User: A tryptophan sits in a loop of this site, between a helix and a short strand. The target is an SseB family protein from an unclassified Streptomyces, and the binder is a nanobody.

Target: MEGMYRGNGDPTALVDAFRRAAVLVPVTGGGLWSAAMGGVRWIYGFSSEVALARFALTQETSELSDWEYMTVFGARLLDVVIPAVQEPAGVALDVGSDRPMIFPPVMGIVPNAVALDARAGEGMFR

Starting nanobody: DVQLQASGGGSVQAGGSLRLSCVASQNLSRRRIAGWYRQVPGSQRERVALIFGRESEYAGSVEGRFTISRDNAKNSIYLQMNNLKPEDSAVYYCRAVIRRSYWGQGTQVTVSS

Backbone model:
Amino acid sequence: MEGMYRGNGDPTALVDAFRRAAVLVPVTGGGLWSAAMGGVRWIYGFSSEVALARFALTQETSELSDWEYMTVFGARLLDVVIPAVQEPAGVALDVGSDRPMIFPPVMGIVPNAVALDARAGEGMFR
Amino acid sequence: DVQLQASGGGSVQAGGSLRLSCVASQNLSRRRIAGWYRQVPGSQRERVALIFGRESEYAGSVEGRFTISRDNAKNSIYLQMNNLKPEDSAVYYCRAVIRRSYWGQGTQVTVSS
């Protein structure tokens, strides 16, 4: 995780590090915490319990009873969860921190079937 | 409605210790966020310690000297304050997020040189 924040300059290495990382994903009302922005559904993920807590404290929501979360590898988020969203989706890591990071729905990050930039090439195979 | 009762403040010489307690009227499970804050007159309330799950976080000015803990059987959170300094003098407030944020009434800590 830490190398991702220093901007080592290798996008493949950053995605690989994320895929191996354990990520806390808040669950609210039986669903995943997400937000729509820029035509993309952003699934919220957190690198630690205190990272999640810092975000939760900024939300000023009256709906918190218990902060439930599941822990999954980043690979599972990108390869399983994102395709199941059924709209363009990515992961927003550590929102509300000094160094948030995003994993957008593009080739090399998510499966090609749900990558936005893969659609430009789909017509060539018909 | 949730009530938080803070206690354990008082006067102590520099270098001394105090333990603050905060008792909630409802269960404080480890899936609930809790913390301690402090405020001196004329300043904004600042977070001193935060606990969620098995993790804790501290303000840099108190790291190594203060310890936050939780006892779910007693619906309580604690702040053990060691090696106290005059700049630690403040009203200390507990905070718990149950359905929303709830604050304790505050407990005064005074550290004399």

How do they meet?

Model: All structures and binding effects here are computed predictions, not measurements. Numbering runs sequentially along each chain, without an antibody scheme.

That tryptophan, target W67, touches binder I33 in CDR1 and F52 in CDR2, both of which also lie against the target helix. Binder R32 and E57 form salt bridges with target D66 and R54 respectively, while CDR3 follows the target loop from S62 to S65. Each candidate carries mutations of the best nanobody so far, the template, and is compared with it.

User: Assuming the R31F variant were built, would it beat the template at binding the target?

Model: Probably not; it is predicted to fall short. In CDR1, R31 makes a backbone hydrogen bond with target W67, whereas the candidate cannot be placed reliably. Phenylalanine has the same backbone, so that bond alone doesn't explain the loss. A positive charge may suit the neighbouring acidic target residues, D66 and E68.

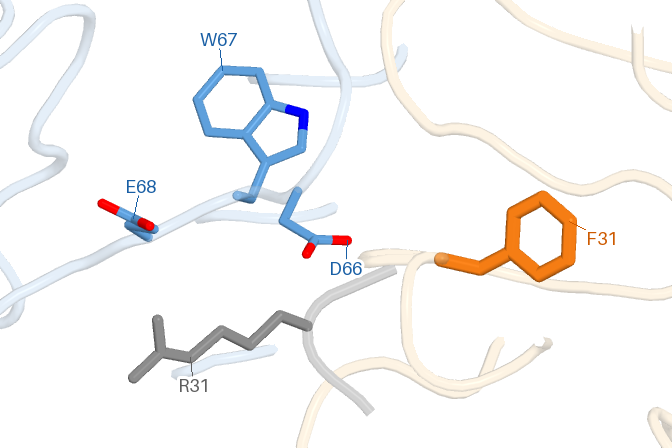
R31F overlaid on the template's pose, with the old side chain gray, the new one orange, and target D66, W67 and E68 blue. Only one of the repeated predictions is pictured each time, with dashes for its possible hydrogen bonds; only those that persist from model to model count as bonds in the text.

User: Is V97L tolerated without loss of affinity?

Model: Yes, and predicted affinity even improves greatly. In CDR3, valine rests on target L64, while leucine reaches A56 and L57 in the target helix. Binder R95 also gains contact with target L57, and binder R99 with target S62 and S65. The longer hydrophobic side chain probably fits the helix better and helps settle CDR3. This candidate becomes the template.

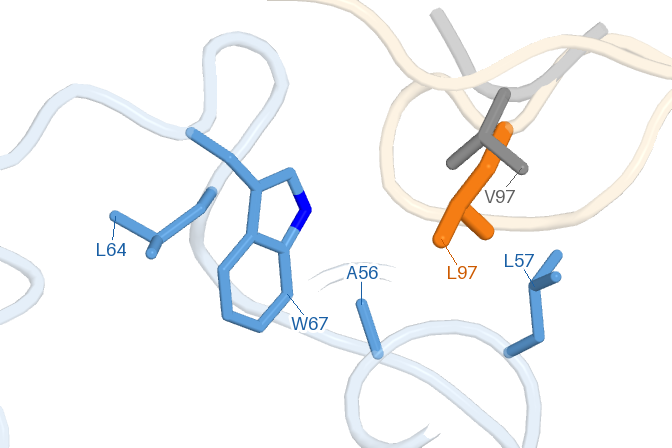
V97L with target A56, L57, L64 and W67.

User: Does R95K bring about stronger binding than the template's?

Model: No, modelled binding weakens sharply. This CDR3 arginine lies against target L57; lysine instead forms a salt bridge with target E60. Both are positive, which suggests that arginine's shape and packing are worth more here than the new charge pair.

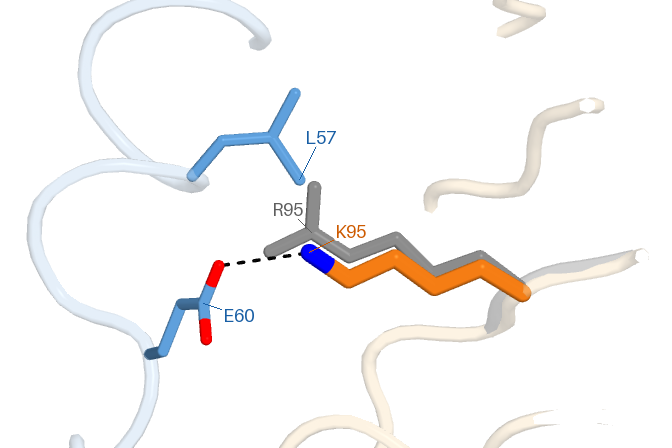
R95K with target L57 and E60.

User: Rate S56R/I98V as a modification to the nanobody's binding.

Model: Very harmful, by prediction. In the template, S56 in CDR2 only grazes target V50, and I98 in CDR3 rests on target S65. The candidate has no dependable bound structure, and this pair alone cannot show which mutation is responsible.

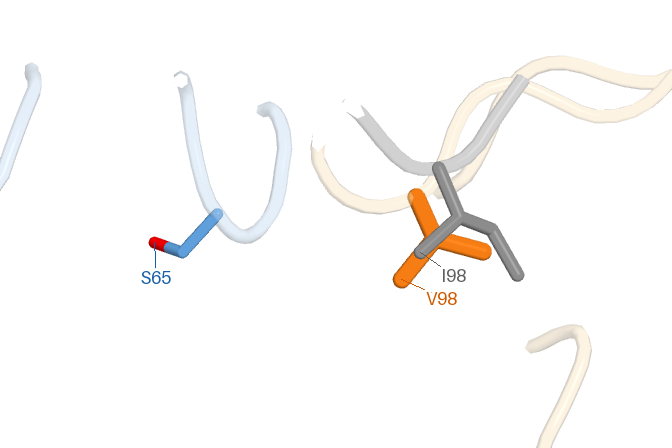
The I98V mutation with target S65.

User: Would ordering L50F give me a better binder than I have now?

Model: No, expect an equivalent one. In CDR2, leucine touches target V50, and the larger phenylalanine also covers target A53, R54 and L57. Covering more of the helix brings no clear predicted gain, so the template keeps L50.

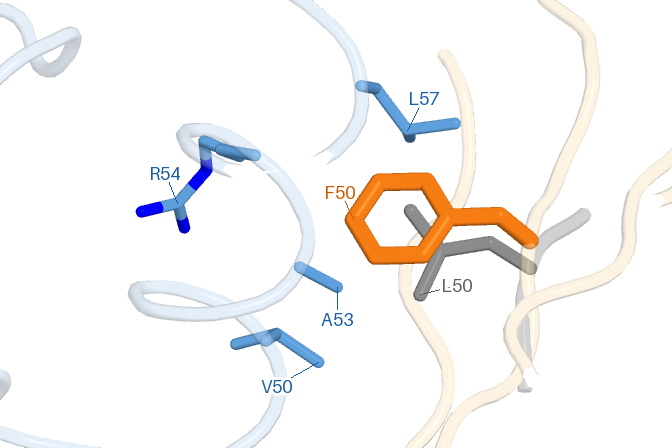
L50F with target V50, A53, R54 and L57.

User: If G53L were built, would it outdo the template?

Model: Probably not; it is predicted to fall far short. This CDR2 glycine hardly meets target E49, while leucine presses against target E49 and Y69. Binder R54 gains a salt bridge to target E49, but binder F52 loses target Y69, and binder R99 loses its backbone bond to target L64. Added bulk, or the loss of glycine's flexibility, may disturb the surrounding fit.

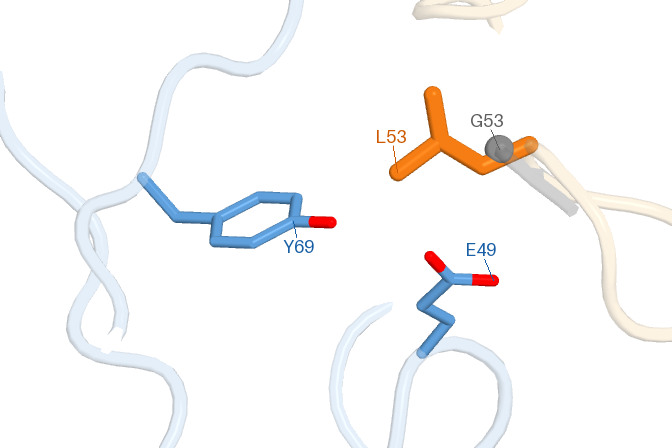
G53L with target E49 and Y69.

User: Is S56F/R99T tolerated without loss of affinity?

Model: No, much of the predicted affinity is lost. Binder position 56 still just skims target V50. In CDR3, R99 hydrogen-bonds to the target backbone at S62, E63 and L64, whereas threonine only brushes that loop. Binder R31 and F52 also lose contacts with target W67, although binder L97 gains one. The interface seems to shift, but neither mutation can be blamed alone.

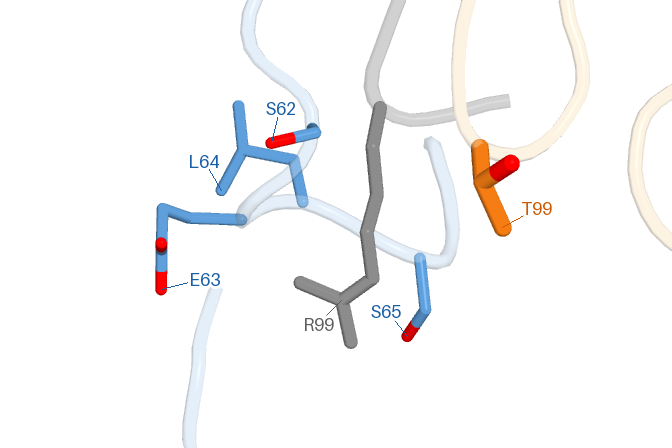
The R99T mutation with target S62, E63, L64 and S65.

User: Does I98L strengthen binding?

Model: No; computed binding roughly matches the template's. Leucine sits against target S65 just as its isomer does. Binder R99 loses its backbone bond to target L64, apparently at little cost. The template keeps I98.

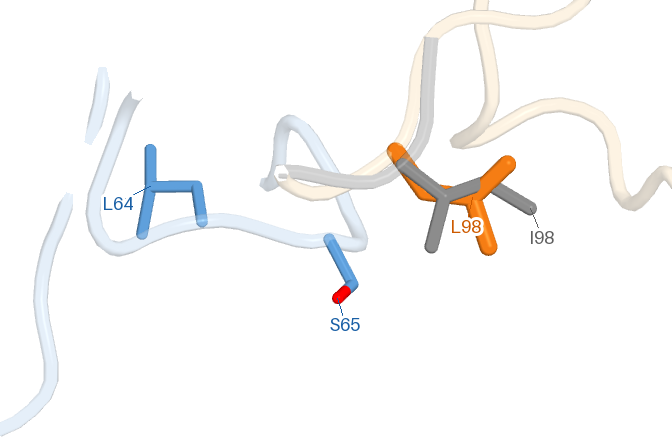
I98L with target L64 and S65.

User: How would you rate E55A?

Model: Harmful, according to the prediction. This CDR2 glutamate touches target E49 and hydrogen-bonds to the backbone of target E49 and V50. Alanine keeps only the bond made by its own backbone. Acidic side chains often cap the exposed amide groups at the start of a helix, and that benefit probably outweighs repulsion from target E49.

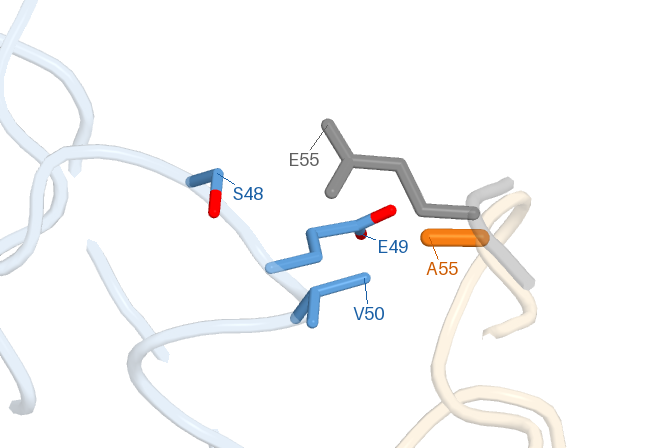
E55A with target S48, E49 and V50.

User: Would ordering F52K/L97N get me a better binder?

Model: No, a much worse one is expected. Binder F52 nestles among target E49, L52, A53, W67 and Y69, and binder L97 covers target A56 and L57. With both mutated, no convincing complex emerges. Polar side chains plausibly suit these largely hydrophobic surfaces poorly, though the two effects aren't separated.

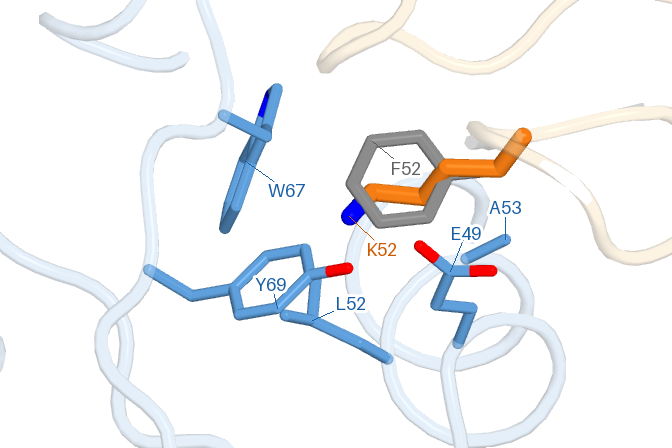
The F52K mutation overlaid on the template's pose, with target E49, L52, A53, W67 and Y69.

User: Assuming R31V/G53Y were built, would it beat the template?

Model: Probably not; its predicted binding is far weaker. In the current template, R31 touches target D66 and forms a salt bridge with target E68, while G53 lies at the edge of target E49. The candidate's placement is uncertain. Lost charge, crowding by tyrosine, or both could be responsible.

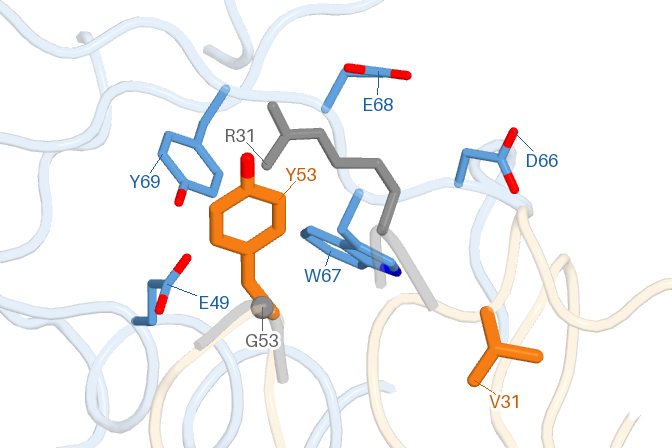
R31V/G53Y overlaid on the template's pose, with target E49, D66, W67, E68 and Y69.

User: Is I98V tolerated by itself?

Model: No, computed affinity drops steeply. Isoleucine leans on target S65, and with valine there is no trustworthy bound arrangement. So this mutation is damaging even without S56R. That modest contact doesn't explain why removing one carbon costs so much.

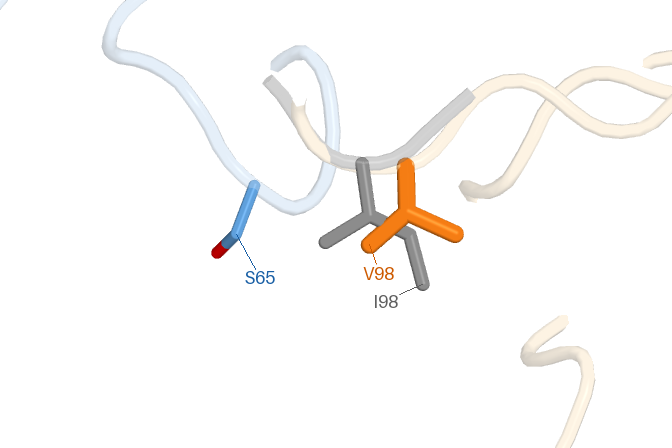
I98V with target S65.

User: Does F52H bring about stronger binding?

Model: No, predicted binding weakens. Histidine still touches target E49, L52, A53 and Y69, and adds a hydrogen bond to the E49 backbone, but it misses target W67. Binder R31 also loses its bond to W67 and its packing against target D66 and E68. The larger, less polar phenyl ring may help hold the tryptophan's loop against the nanobody.

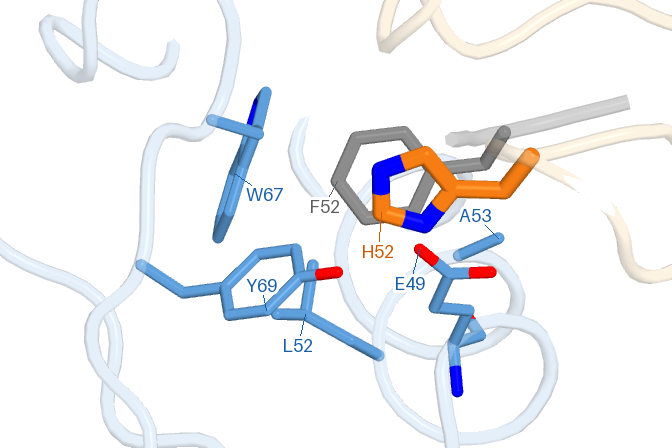
F52H with target E49, L52, A53, W67 and Y69.

User: Rate R32L/E57N for its effect on binding.

Model: Severely harmful, as modelled. Binder R32 pairs with target D66, and binder E57, in CDR2, with target R54. The neutral replacements can form neither salt bridge, and the candidate finds no reliable position. Charge pairing probably matters, though the share of each bridge is unknown.

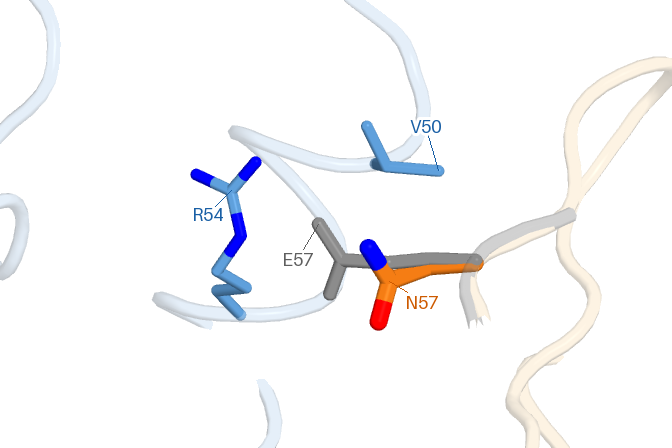
The E57N mutation overlaid on the template's pose, with target V50 and R54.

User: Would I get a better binder by ordering R31E/S56I?

Model: No, the prediction is a far worse binder. Glutamate replaces the arginine paired with target E68, and isoleucine adds bulk where serine scarcely reaches target V50. The new contacts can't be read with confidence. Repulsion from target D66 and E68 is plausible, but S56I may contribute too.

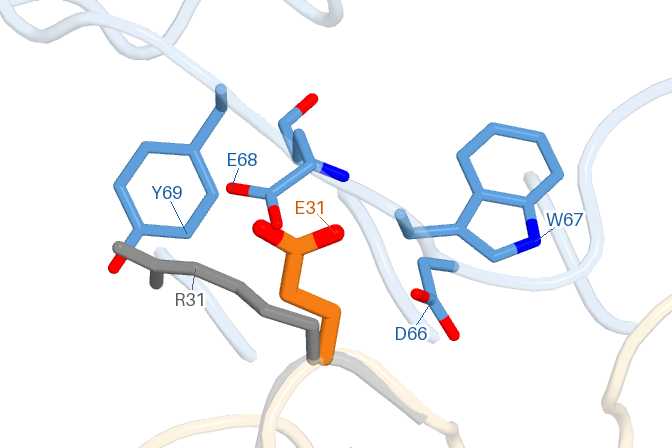
The R31E mutation overlaid on the template's pose, with target D66, W67, E68 and Y69.

User: If R31I/L97Q were made, would it surpass the template?

Model: Probably not; it is expected to trail far behind. Isoleucine cannot keep the salt bridge to target E68, and glutamine puts a polar amide where leucine meets target A56 and L57. No clear binding mode appears, and either mismatch could account for that.

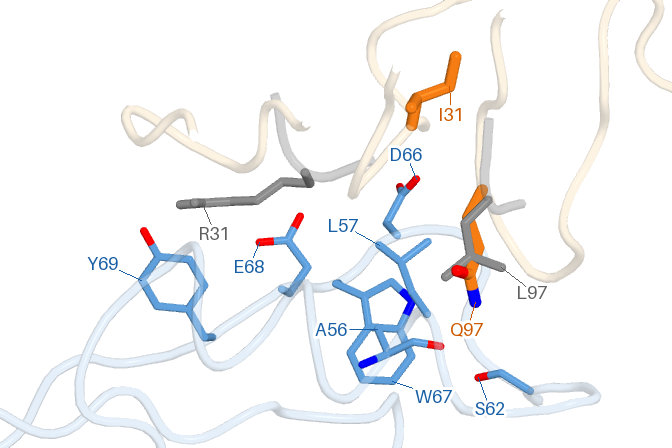
R31I/L97Q overlaid on the template's pose, with target residues including A56, L57, W67 and E68.

User: Is R99H tolerated without loss of affinity?

Model: Yes, with predicted affinity about unchanged. Histidine keeps the backbone bonds to target S62 and L64, while giving up arginine's contacts with target E63 and S65. This position may work mainly through its backbone, provided the side chain lets it stay aligned. The template keeps R99.

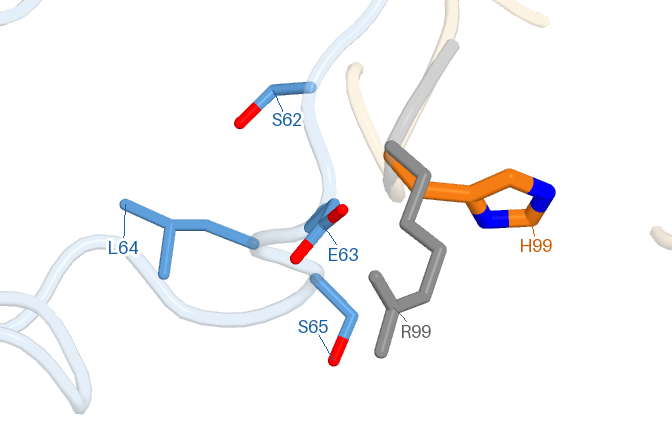
R99H with target S62, E63, L64 and S65.

User: Does I33T/L50Q make binding stronger?

Model: No, computed binding weakens greatly. Binder I33 fits against target A53, L57 and W67, and binder L50 against target V50. The candidate has no well-defined position on the target. Both mutations add polarity against hydrophobic residues, a likely cause, although neither is tested alone.

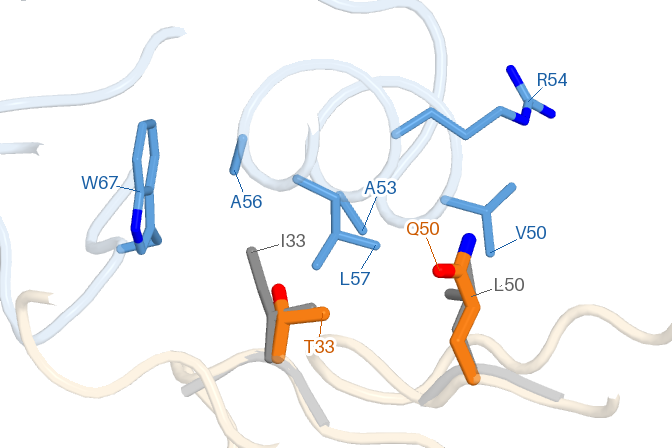
I33T/L50Q overlaid on the template's pose, with target V50, A53, R54, A56, L57 and W67.

User: How does R32K/I98Y rate as a modification?

Model: Beneficial, by prediction, and it becomes the template. Lysine preserves arginine's salt bridge to target D66 and its contact with target S65. Tyrosine only brushes target L64 and S65, where isoleucine rests on S65, and binder R99 loses its backbone bond to target L64. These contacts don't explain the gain, and neither mutation can take the credit alone.

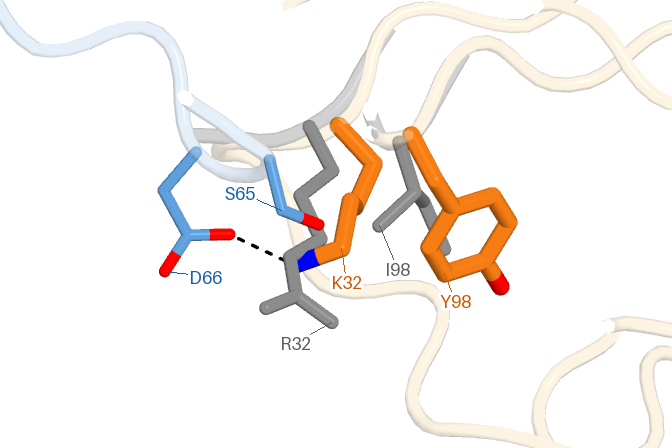
R32K/I98Y with target S65 and D66.

User: Which design is best overall?

Model: The one carrying R32K/V97L/I98Y. It is predicted to bind far better than the starting nanobody, with moderate confidence in the modelled interface.

Final sequence: DVQLQASGGGSVQAGGSLRLSCVASQNLSRRKIAGWYRQVPGSQRERVALIFGRESEYAGSVEGRFTISRDNAKNSIYLQMNNLKPEDSAVYYCRALYRRSYWGQGTQVTVSS

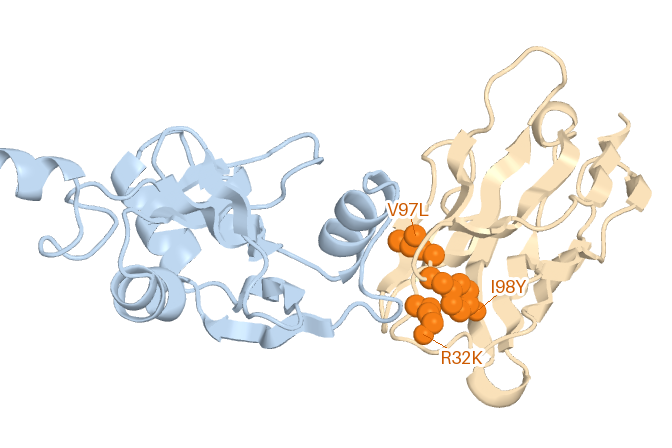
The whole final complex, with the target pale blue, the binder pale orange, and side chains that differ from the start as orange spheres.

User: What does this target want from a binder?

Model: The predictions favor a hydrophobic centre against the target helix and W67, made of binder I33, F52 and L97. Single mutations support phenylalanine over histidine at 52 and leucine over valine at 97.

Around that centre, they favor positive side chains at binder 31 and 32, facing target D66 and E68, and glutamate at binder 57, facing target R54. Binder E55 suits the start of the helix, and binder 95 does much better as arginine than as lysine. Binder 99 pairs with the target loop's backbone and accepts arginine or histidine, while binder 50 accepts leucine or phenylalanine. At binder 98, isoleucine and leucine are comparable, and tyrosine does well alongside K32.

The predictions argue against replacing binder R31, adding bulk at binder G53, or using valine at 98. On the evidence of paired mutations, they also argue against neutralizing binder 32 and 57 together, or putting polar side chains into the hydrophobic centre.